A three-helix minibinder against ribosomal protein S17e, one mutation at a time

The target is 30S ribosomal protein S17e, a protein of the small ribosomal subunit; the chain used here may be only one domain of it. Everything said below about structure or binding comes from computer prediction, and none of it has been tested at the bench.

Target sequence: MGRIRSKDIKLLAFQLLATNKFTDNFEKNKILVEEMKLPLTKRMKNKVAGYVTRLVKNTQKVKDNISEDNFN

Starting binder, 74 residues: PSPVALALSAMIERSLETALGHIGKKNPVLGAVVAKEARETMADEREPMSEESMREILATAARINRIAEAAENQ

This is the structural model for those sequences.
């Protein structure tokens, strides 16, 4: 793959999340992406793992807000 | 746009719909977050994807699916 494009990063991350193996831990997610042995550059793998991590962390924030809204 | 580019775009959208189904089945909140991000990503026409990029994304998605199926059989 040539120069990195943000759209490519996002689309790959969405596909990875469908495996339901990713967490809010960036280092763990990096290892998971590497274990898949995808035909991606190191830079691409790191960016994809970062976006995956961000989405999972954002999900936790949304869950926290839902709990706060439902607090009594 | 060429017929090939339109077909590739449709395949990507179908792949995303399938992925969102899998995500939402196990984690509905994550599924909702990703659905919003995917919609915004596909709607952003300021960053059009080349046919080459679309083909690479589809090939990688297929590889991810095969890996996930193999792990599930273990």
């Amino acid at each position: 793959m040539g120069r990195i494009r943000s759209k490519d990063i996002k689309l790959l991350a969405f596909q990875l999340l469908a495996t339901n193996k990713f967490t809010d831990n960036f280092e763990k997610n990096k290892i998971l992406v590497e274990e898949m042995k995808l035909p991606l550059t190191k830079r691409m793998k790191n960016k994809v793992a970062g976006y995956v991590t961000r989405l999972v962390k954002n999900t936790q924030k949304v869950k926290d807000n839902i709990s706060e809204d439902n607090f009594n | 746009p060429s017929p090939v580019a339109l077909a590739l775009s449709a395949m990507i959208e179908r792949s995303l719909e399938t992925a969102l189904g899998h995500i939402g089945k196990k984690n509905p909140v994550l599924g909702a977050v990703v659905a919003k991000e995917a919609r915004e990503t596909m709607a952003d026409e300021r960053e059009p994807m080349s046919e080459e990029s679309m083909r690479e994304i589809l090939a990688t998605a297929a590889r991810i699916n095969r890996i996930a199926e193999a792990a599930e059989n273990q």

The site on the target is built mostly from helices, with short loops at its edges. Its middle is greasy, lined by the target's L11, L12, F14, L16 and L17, with L55, T59 and V62 on a neighbouring helix. One edge is polar and positively charged, around R5, S6 and K7, and another is a loop running through K37, L38, P39 and L40.

The starting binder was modelled as three helices lying across this surface. In helix 1, its L16 packed on the target's L11 and F14, and its I23 on L17 and A18. In helix 2, V29, L30, V34 and E37 covered T59, V62, F14 and L55, with E37 also hydrogen bonding to Y51. The loop after helix 2 placed E47 beside S6 and K7. Helix 3 brought I57, T60, I64 and I67 against D8, L11, L12, Q15, L16, M36 and L38. This design was the first reference.

The first step was L30S. L30 sits in helix 2, and in the reference its side chain packed on the target's T59. The mutation was predicted to be strongly deleterious. The model no longer settled on a trustworthy arrangement of the two proteins, so there were no new contacts to read. A likely reason is that serine is small and polar where the site offers a greasy surface. The reference was unchanged.

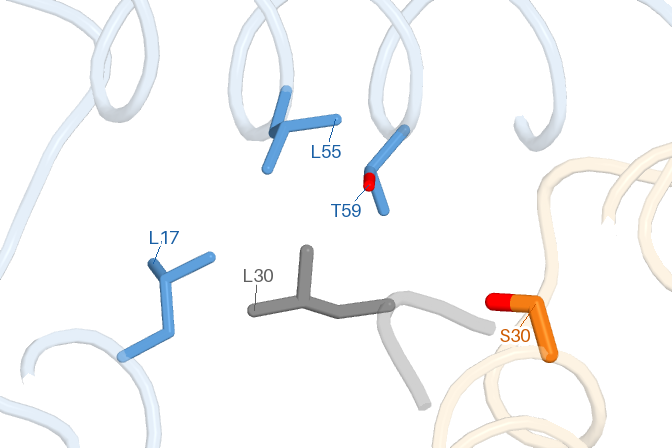
L30S laid onto the earlier design's pose, with the old side chain in gray, the new one in orange and the target's L17, L55 and T59 in blue. Here and below, any dashes link polar atoms that lie close in one sampled model; the text counts only contacts that most of the models share.

The next step, L30Q, put a longer polar side chain at the same place, again replacing the leucine that packed on T59. This too was predicted to be strongly deleterious, and again no reliable docked arrangement came out. Glutamine is closer to leucine in size, so polarity is the likelier problem here. The reference stayed as it was.

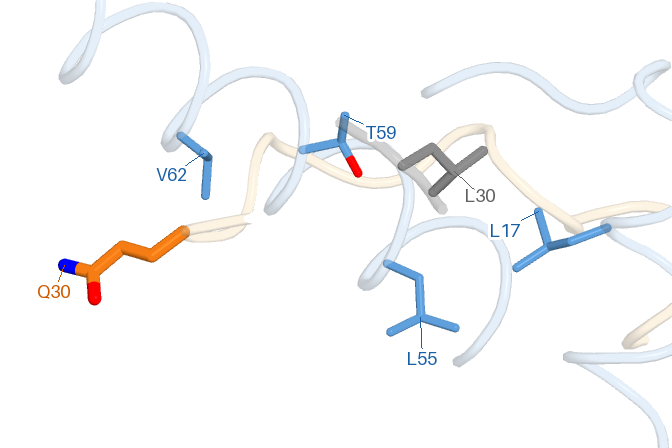
L30Q laid onto the earlier design's pose, with the target's L17, L55, T59 and V62.

Attention then moved to the loop, with E47Q. E47 packed on the target's K7, and its side chain hydrogen bonded to S6 and to the backbone of S6 and K7. The mutation was predicted to be neutral, and the reference was kept. Q47 still bonded to S6 and to the backbone of K7, though no longer to the backbone of S6. Glutamine can hydrogen bond much as glutamate does, which probably explains why losing the charge mattered so little.

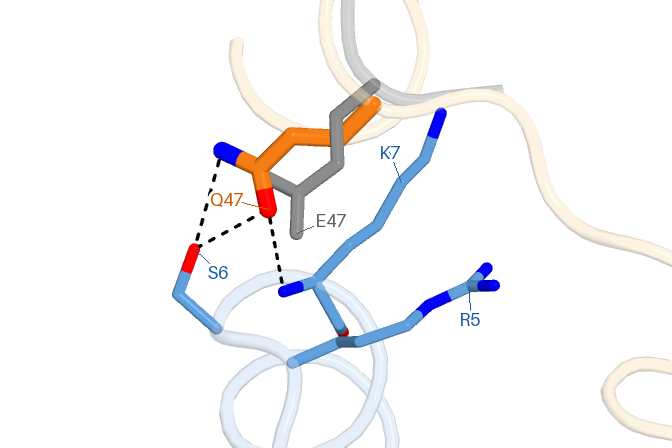
E47Q, with the target's R5, S6 and K7.

In the following step, I67R changed a residue late in helix 3 that packed on the target's M36. It was predicted to be strongly deleterious, with no dependable pose to examine. Arginine is long and charged, and it probably could not replace a greasy contact with methionine. The reference did not change.

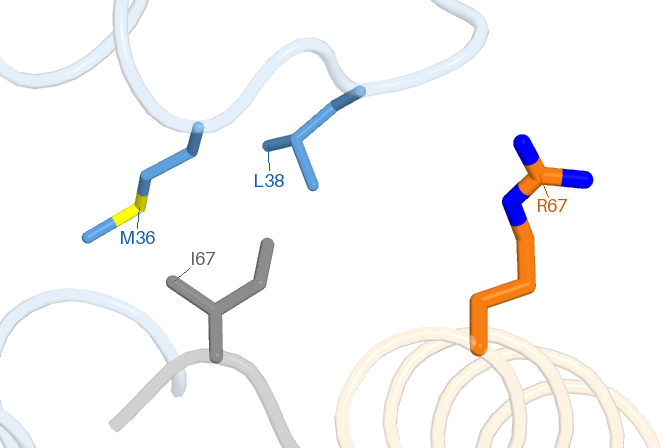
I67R laid onto the earlier design's pose, with the target's M36 and L38.

T60I came next, in the middle of helix 3, where T60 packed on the target's L12 and L38. The mutation was predicted to be beneficial, by a plain margin, and it was carried forward as the new reference. I60 kept both contacts and added P39 and L40. Elsewhere, L30 now also reached L17, while R63 no longer packed on L38. The larger, fully greasy side chain probably covers this nonpolar patch better than threonine did.

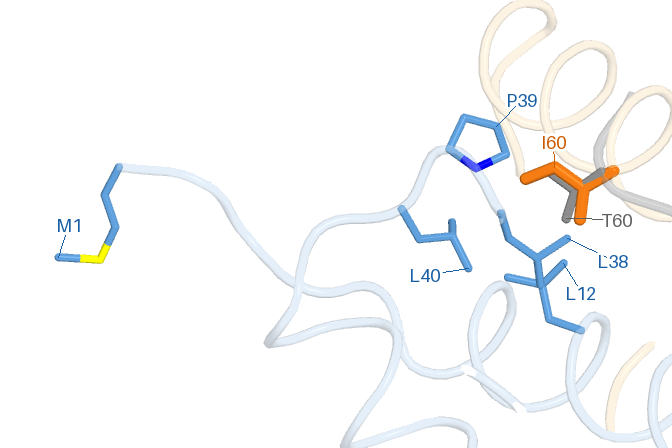
T60I, with the target's M1, L12, L38, P39 and L40.

Against this new reference, L30H returned to helix 2, where L30 now packed on both L17 and T59 of the target. The result was predicted to be strongly deleterious, with no convincing placement of the binder. Histidine is bulky enough to fill space but is polar, which again points to a need for a greasy side chain. The reference was retained.

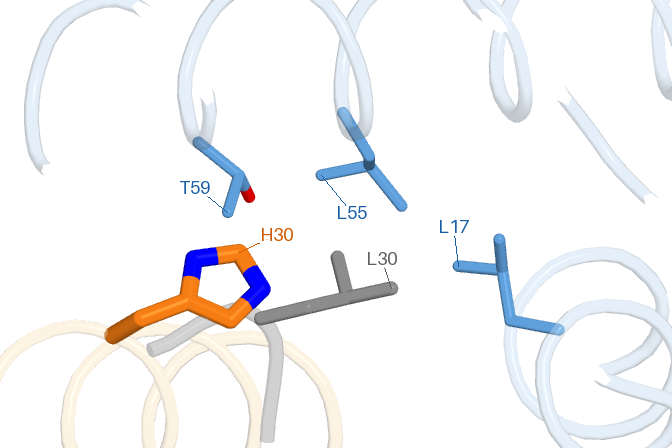
L30H laid onto the earlier design's pose, with the target's L17, L55 and T59.

R39K was a conservative mutation in helix 2, at a residue with no steady contact to the target. It was predicted to be neutral, and the reference stood. K39 made no steady contact either. There were small shifts elsewhere, with E56 picking up M1 and E47 losing R5. Swapping one positive side chain for another, away from the target, would be expected to change little.

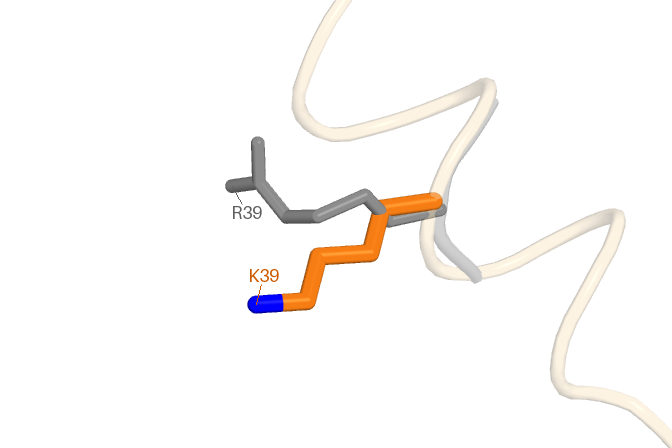
R39K, where no target residue lies close enough to be drawn.

V34I then enlarged a helix 2 side chain that packed on the target's F14. It was predicted to be deleterious, though less severely than the polar mutations at L30, and it was not kept. I34 in fact touched more of the target, adding L17 and L55 to F14, while L30 lost L17 and E47 lost R5. Contact counts alone therefore do not explain the result; the extra bulk may have disturbed the neighbouring packing.

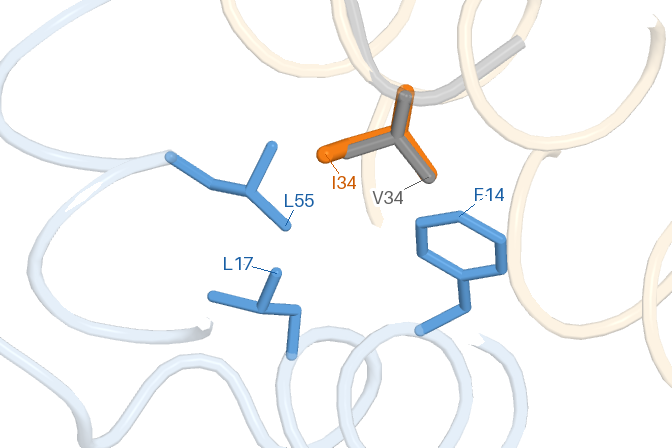
V34I, with the target's F14, L17 and L55.

R63Q was made in helix 3, where the side chain of R63 hydrogen bonded to the backbone of the target's K37. The step was predicted to be neutral, leaving the reference in place. Q63 kept that bond and also packed on L38, while a few contacts from A19, L30 and E47 dropped out. A shorter polar side chain could evidently do much the same job in the model.

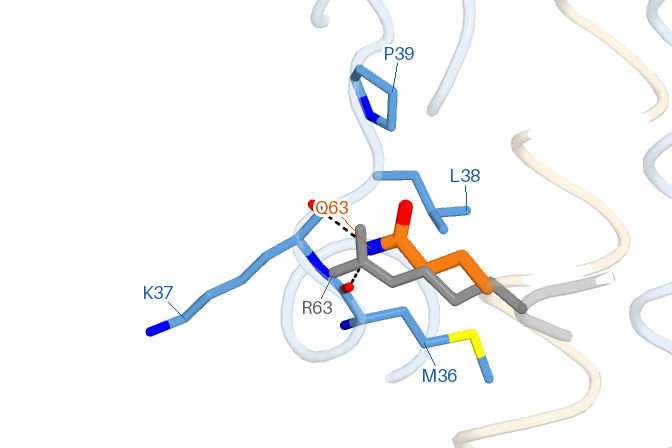
R63Q, with the target's M36, K37, L38 and P39.

E47R reversed the charge in the loop. In the reference, E47 packed on the target's R5, S6 and K7, and its side chain bonded to the backbone of S6 and K7. Despite the size of the change, it was predicted to be neutral, and E47 stayed in the reference. R47 made only slight contact with K7, as might be expected between two positive side chains, and S53 lost its bond to R5. That so much contact could go at no predicted cost suggests that E47 contributes less than its many bonds imply.

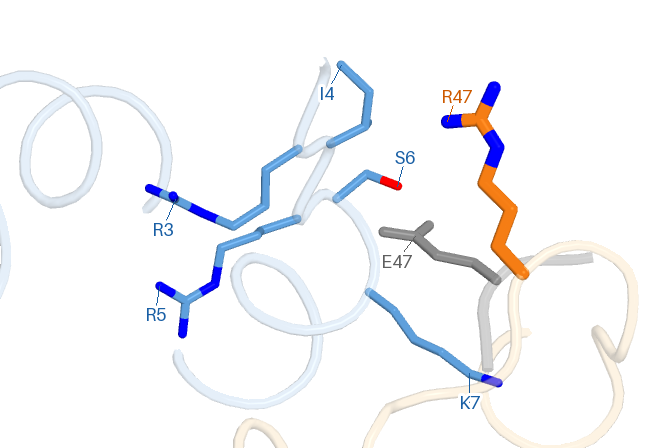
E47R, with the target's R3, I4, R5, S6 and K7.

E56D shortened an acidic side chain near the start of helix 3, where E56 only grazed the target's R5. This was predicted to be neutral, and the reference held. D56 brushed M1 instead, and E47 lost some of its contacts. The charge was unchanged and the residue sat at the margin of the interface, so a small effect is unsurprising.

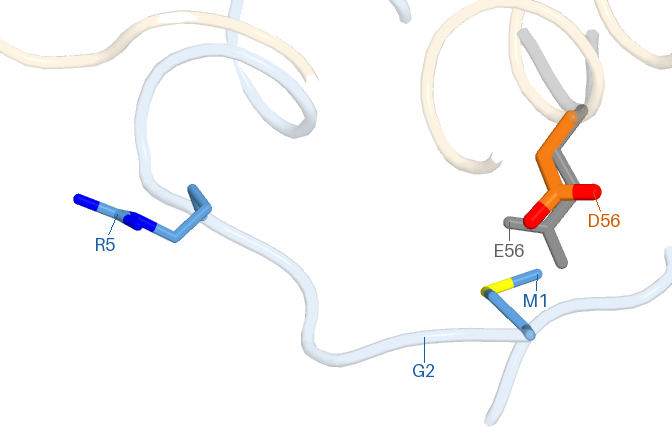
E56D, with the target's M1, G2 and R5.

The next step joined two helix 3 mutations, I60T/R63M. I60 packed on the target's L12, L38, P39 and L40, and R63 bonded to the backbone of K37. Together they were predicted to be neutral, and neither was adopted. T60 fell back to L12 and L38, while M63 gave up the bond to K37 and packed on L38 and P39. The greasy methionine may have made up for what the threonine lost, but the pair cannot show this.

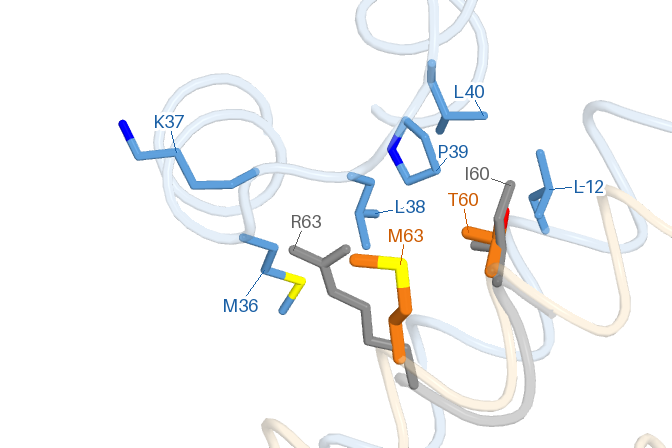
I60T/R63M, with the target's L12, M36, K37, L38, P39 and L40.

I67A trimmed the isoleucine that packed on the target's M36. It was predicted to be neutral, so the reference remained. A67 hardly reached M36, but I64 now packed there. Alanine is small and nonpolar, so it leaves a gap without placing a charge against the methionine, which may be why it was tolerated when arginine was not.

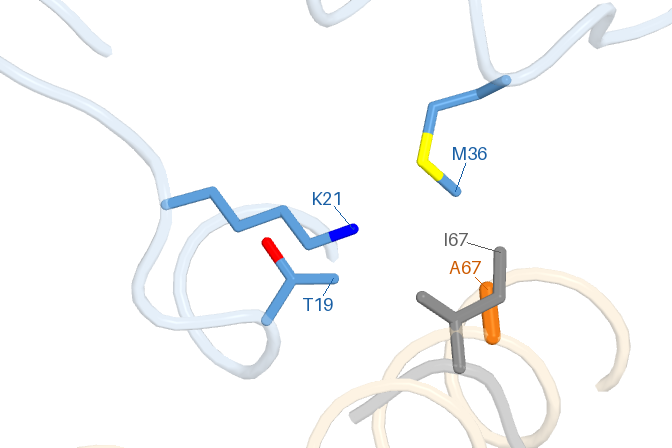
I67A, with the target's T19, K21 and M36.

G31K/A32R changed two adjacent residues in helix 2, neither of which had steady contact with the target. The pair was predicted to be beneficial, by a plain margin, and became the reference. K31 still made no steady contact, and R32 only skimmed V62 and I66, so the contacts hardly account for the gain. Glycine is a poor helix former, and replacing it may have steadied helix 2. The two mutations were never separated, so neither can claim the credit.

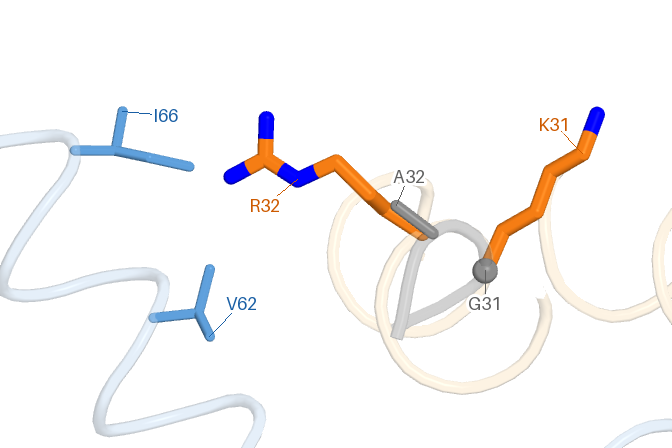
A32R and G31K, with the target's V62 and I66.

Another pair followed, E47Q/I67T. E47 packed on the target's R5 and K7 and bonded to S6 and K7; I67 packed on M36. The combination was predicted to be strongly deleterious, with no reliable pose, and the reference was kept. E47Q alone had been neutral in the starting design, which casts suspicion on the polar threonine at 67. However, I67T was not tried alone, and the two mutations may matter only together.

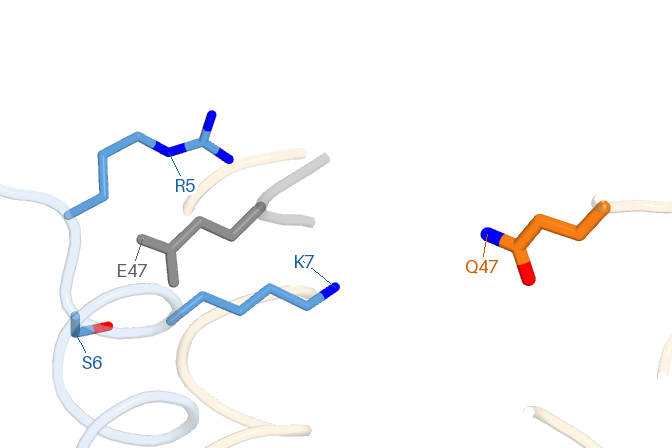
E47Q laid onto the earlier design's pose, with the target's R5, S6 and K7.

R63M was then made alone, replacing the side chain that bonded to the backbone of K37. It was predicted to be neutral, and R63 stayed. M63 packed on L38 and P39 instead, and E47 lost its bond to S6. One kind of contact seems to have been traded for another, polar for greasy.

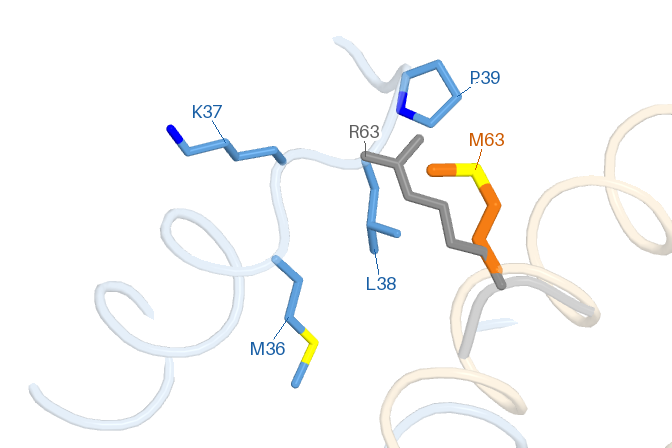
R63M, with the target's M36, K37, L38 and P39.

A71L lay near the end of helix 3, where A71 just brushed the target's K21. It was predicted to be neutral, and the reference was unchanged. L71 made no steady contact at all, so the added greasy bulk probably found nothing to pack against.

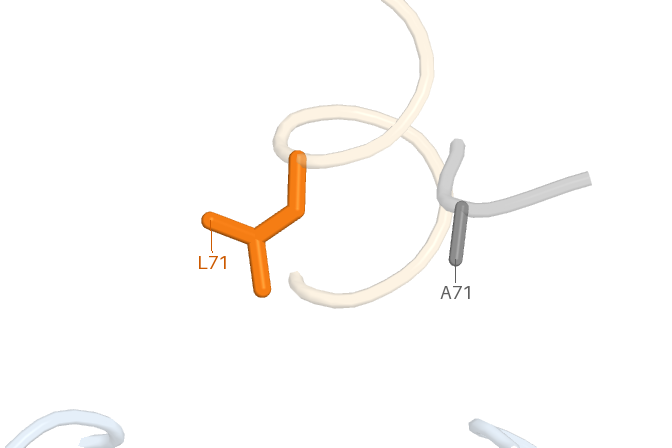
A71L, with the old binder laid onto the new pose and no target residue close enough to be drawn.

The best design overall was therefore the starting binder carrying T60I, G31K and A32R. It was predicted to be far better than the start, with a confidently modelled interface.

Final binder: PSPVALALSAMIERSLETALGHIGKKNPVLKRVVAKEARETMADEREPMSEESMREILAIAARINRIAEAAENQ

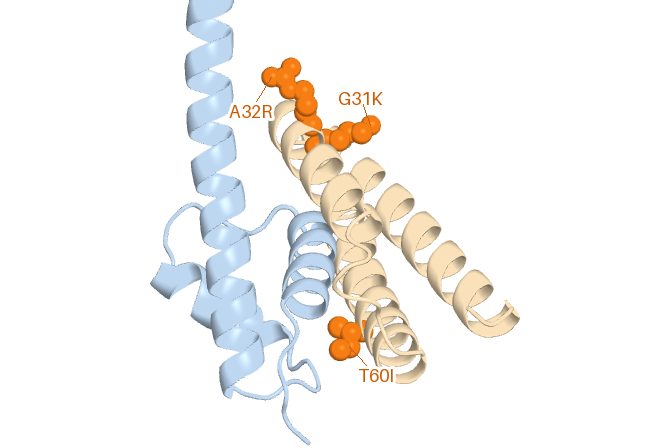
The whole final complex, with the target in pale blue, the binder in pale orange and the side chains that differ from the start as orange spheres.

What this target appears to want is a greasy core with a more forgiving rim. The predictions favor leucine at L30, against L17 and T59, and warn against polar replacements there: serine, glutamine and histidine all failed badly. They favor valine over isoleucine at V34, against F14. At position 60, isoleucine suits the patch formed by L12, L38, P39 and L40, although threonine cost nothing when it came back together with R63M. Position 67, facing M36, accepted isoleucine or alanine but not arginine; threonine remains in doubt because it was tried only alongside E47Q. Other greasy residues, such as L16, I23, I57 and I64, also carry much of the modelled contact, but they were never mutated.

At the rim, the predictions are tolerant. Position 63 took arginine, glutamine or methionine, and position 47 took glutamate, glutamine or arginine when changed alone, so a hydrogen bond seen in a model is not proof that it matters. Lysine and arginine at 31 and 32 are favored as a pair, with their separate shares unknown. The advice the predictions support is to keep the core greasy and well fitted, to avoid placing polar or charged groups there, and not to assume that a bigger side chain or more contacts will make a better binder.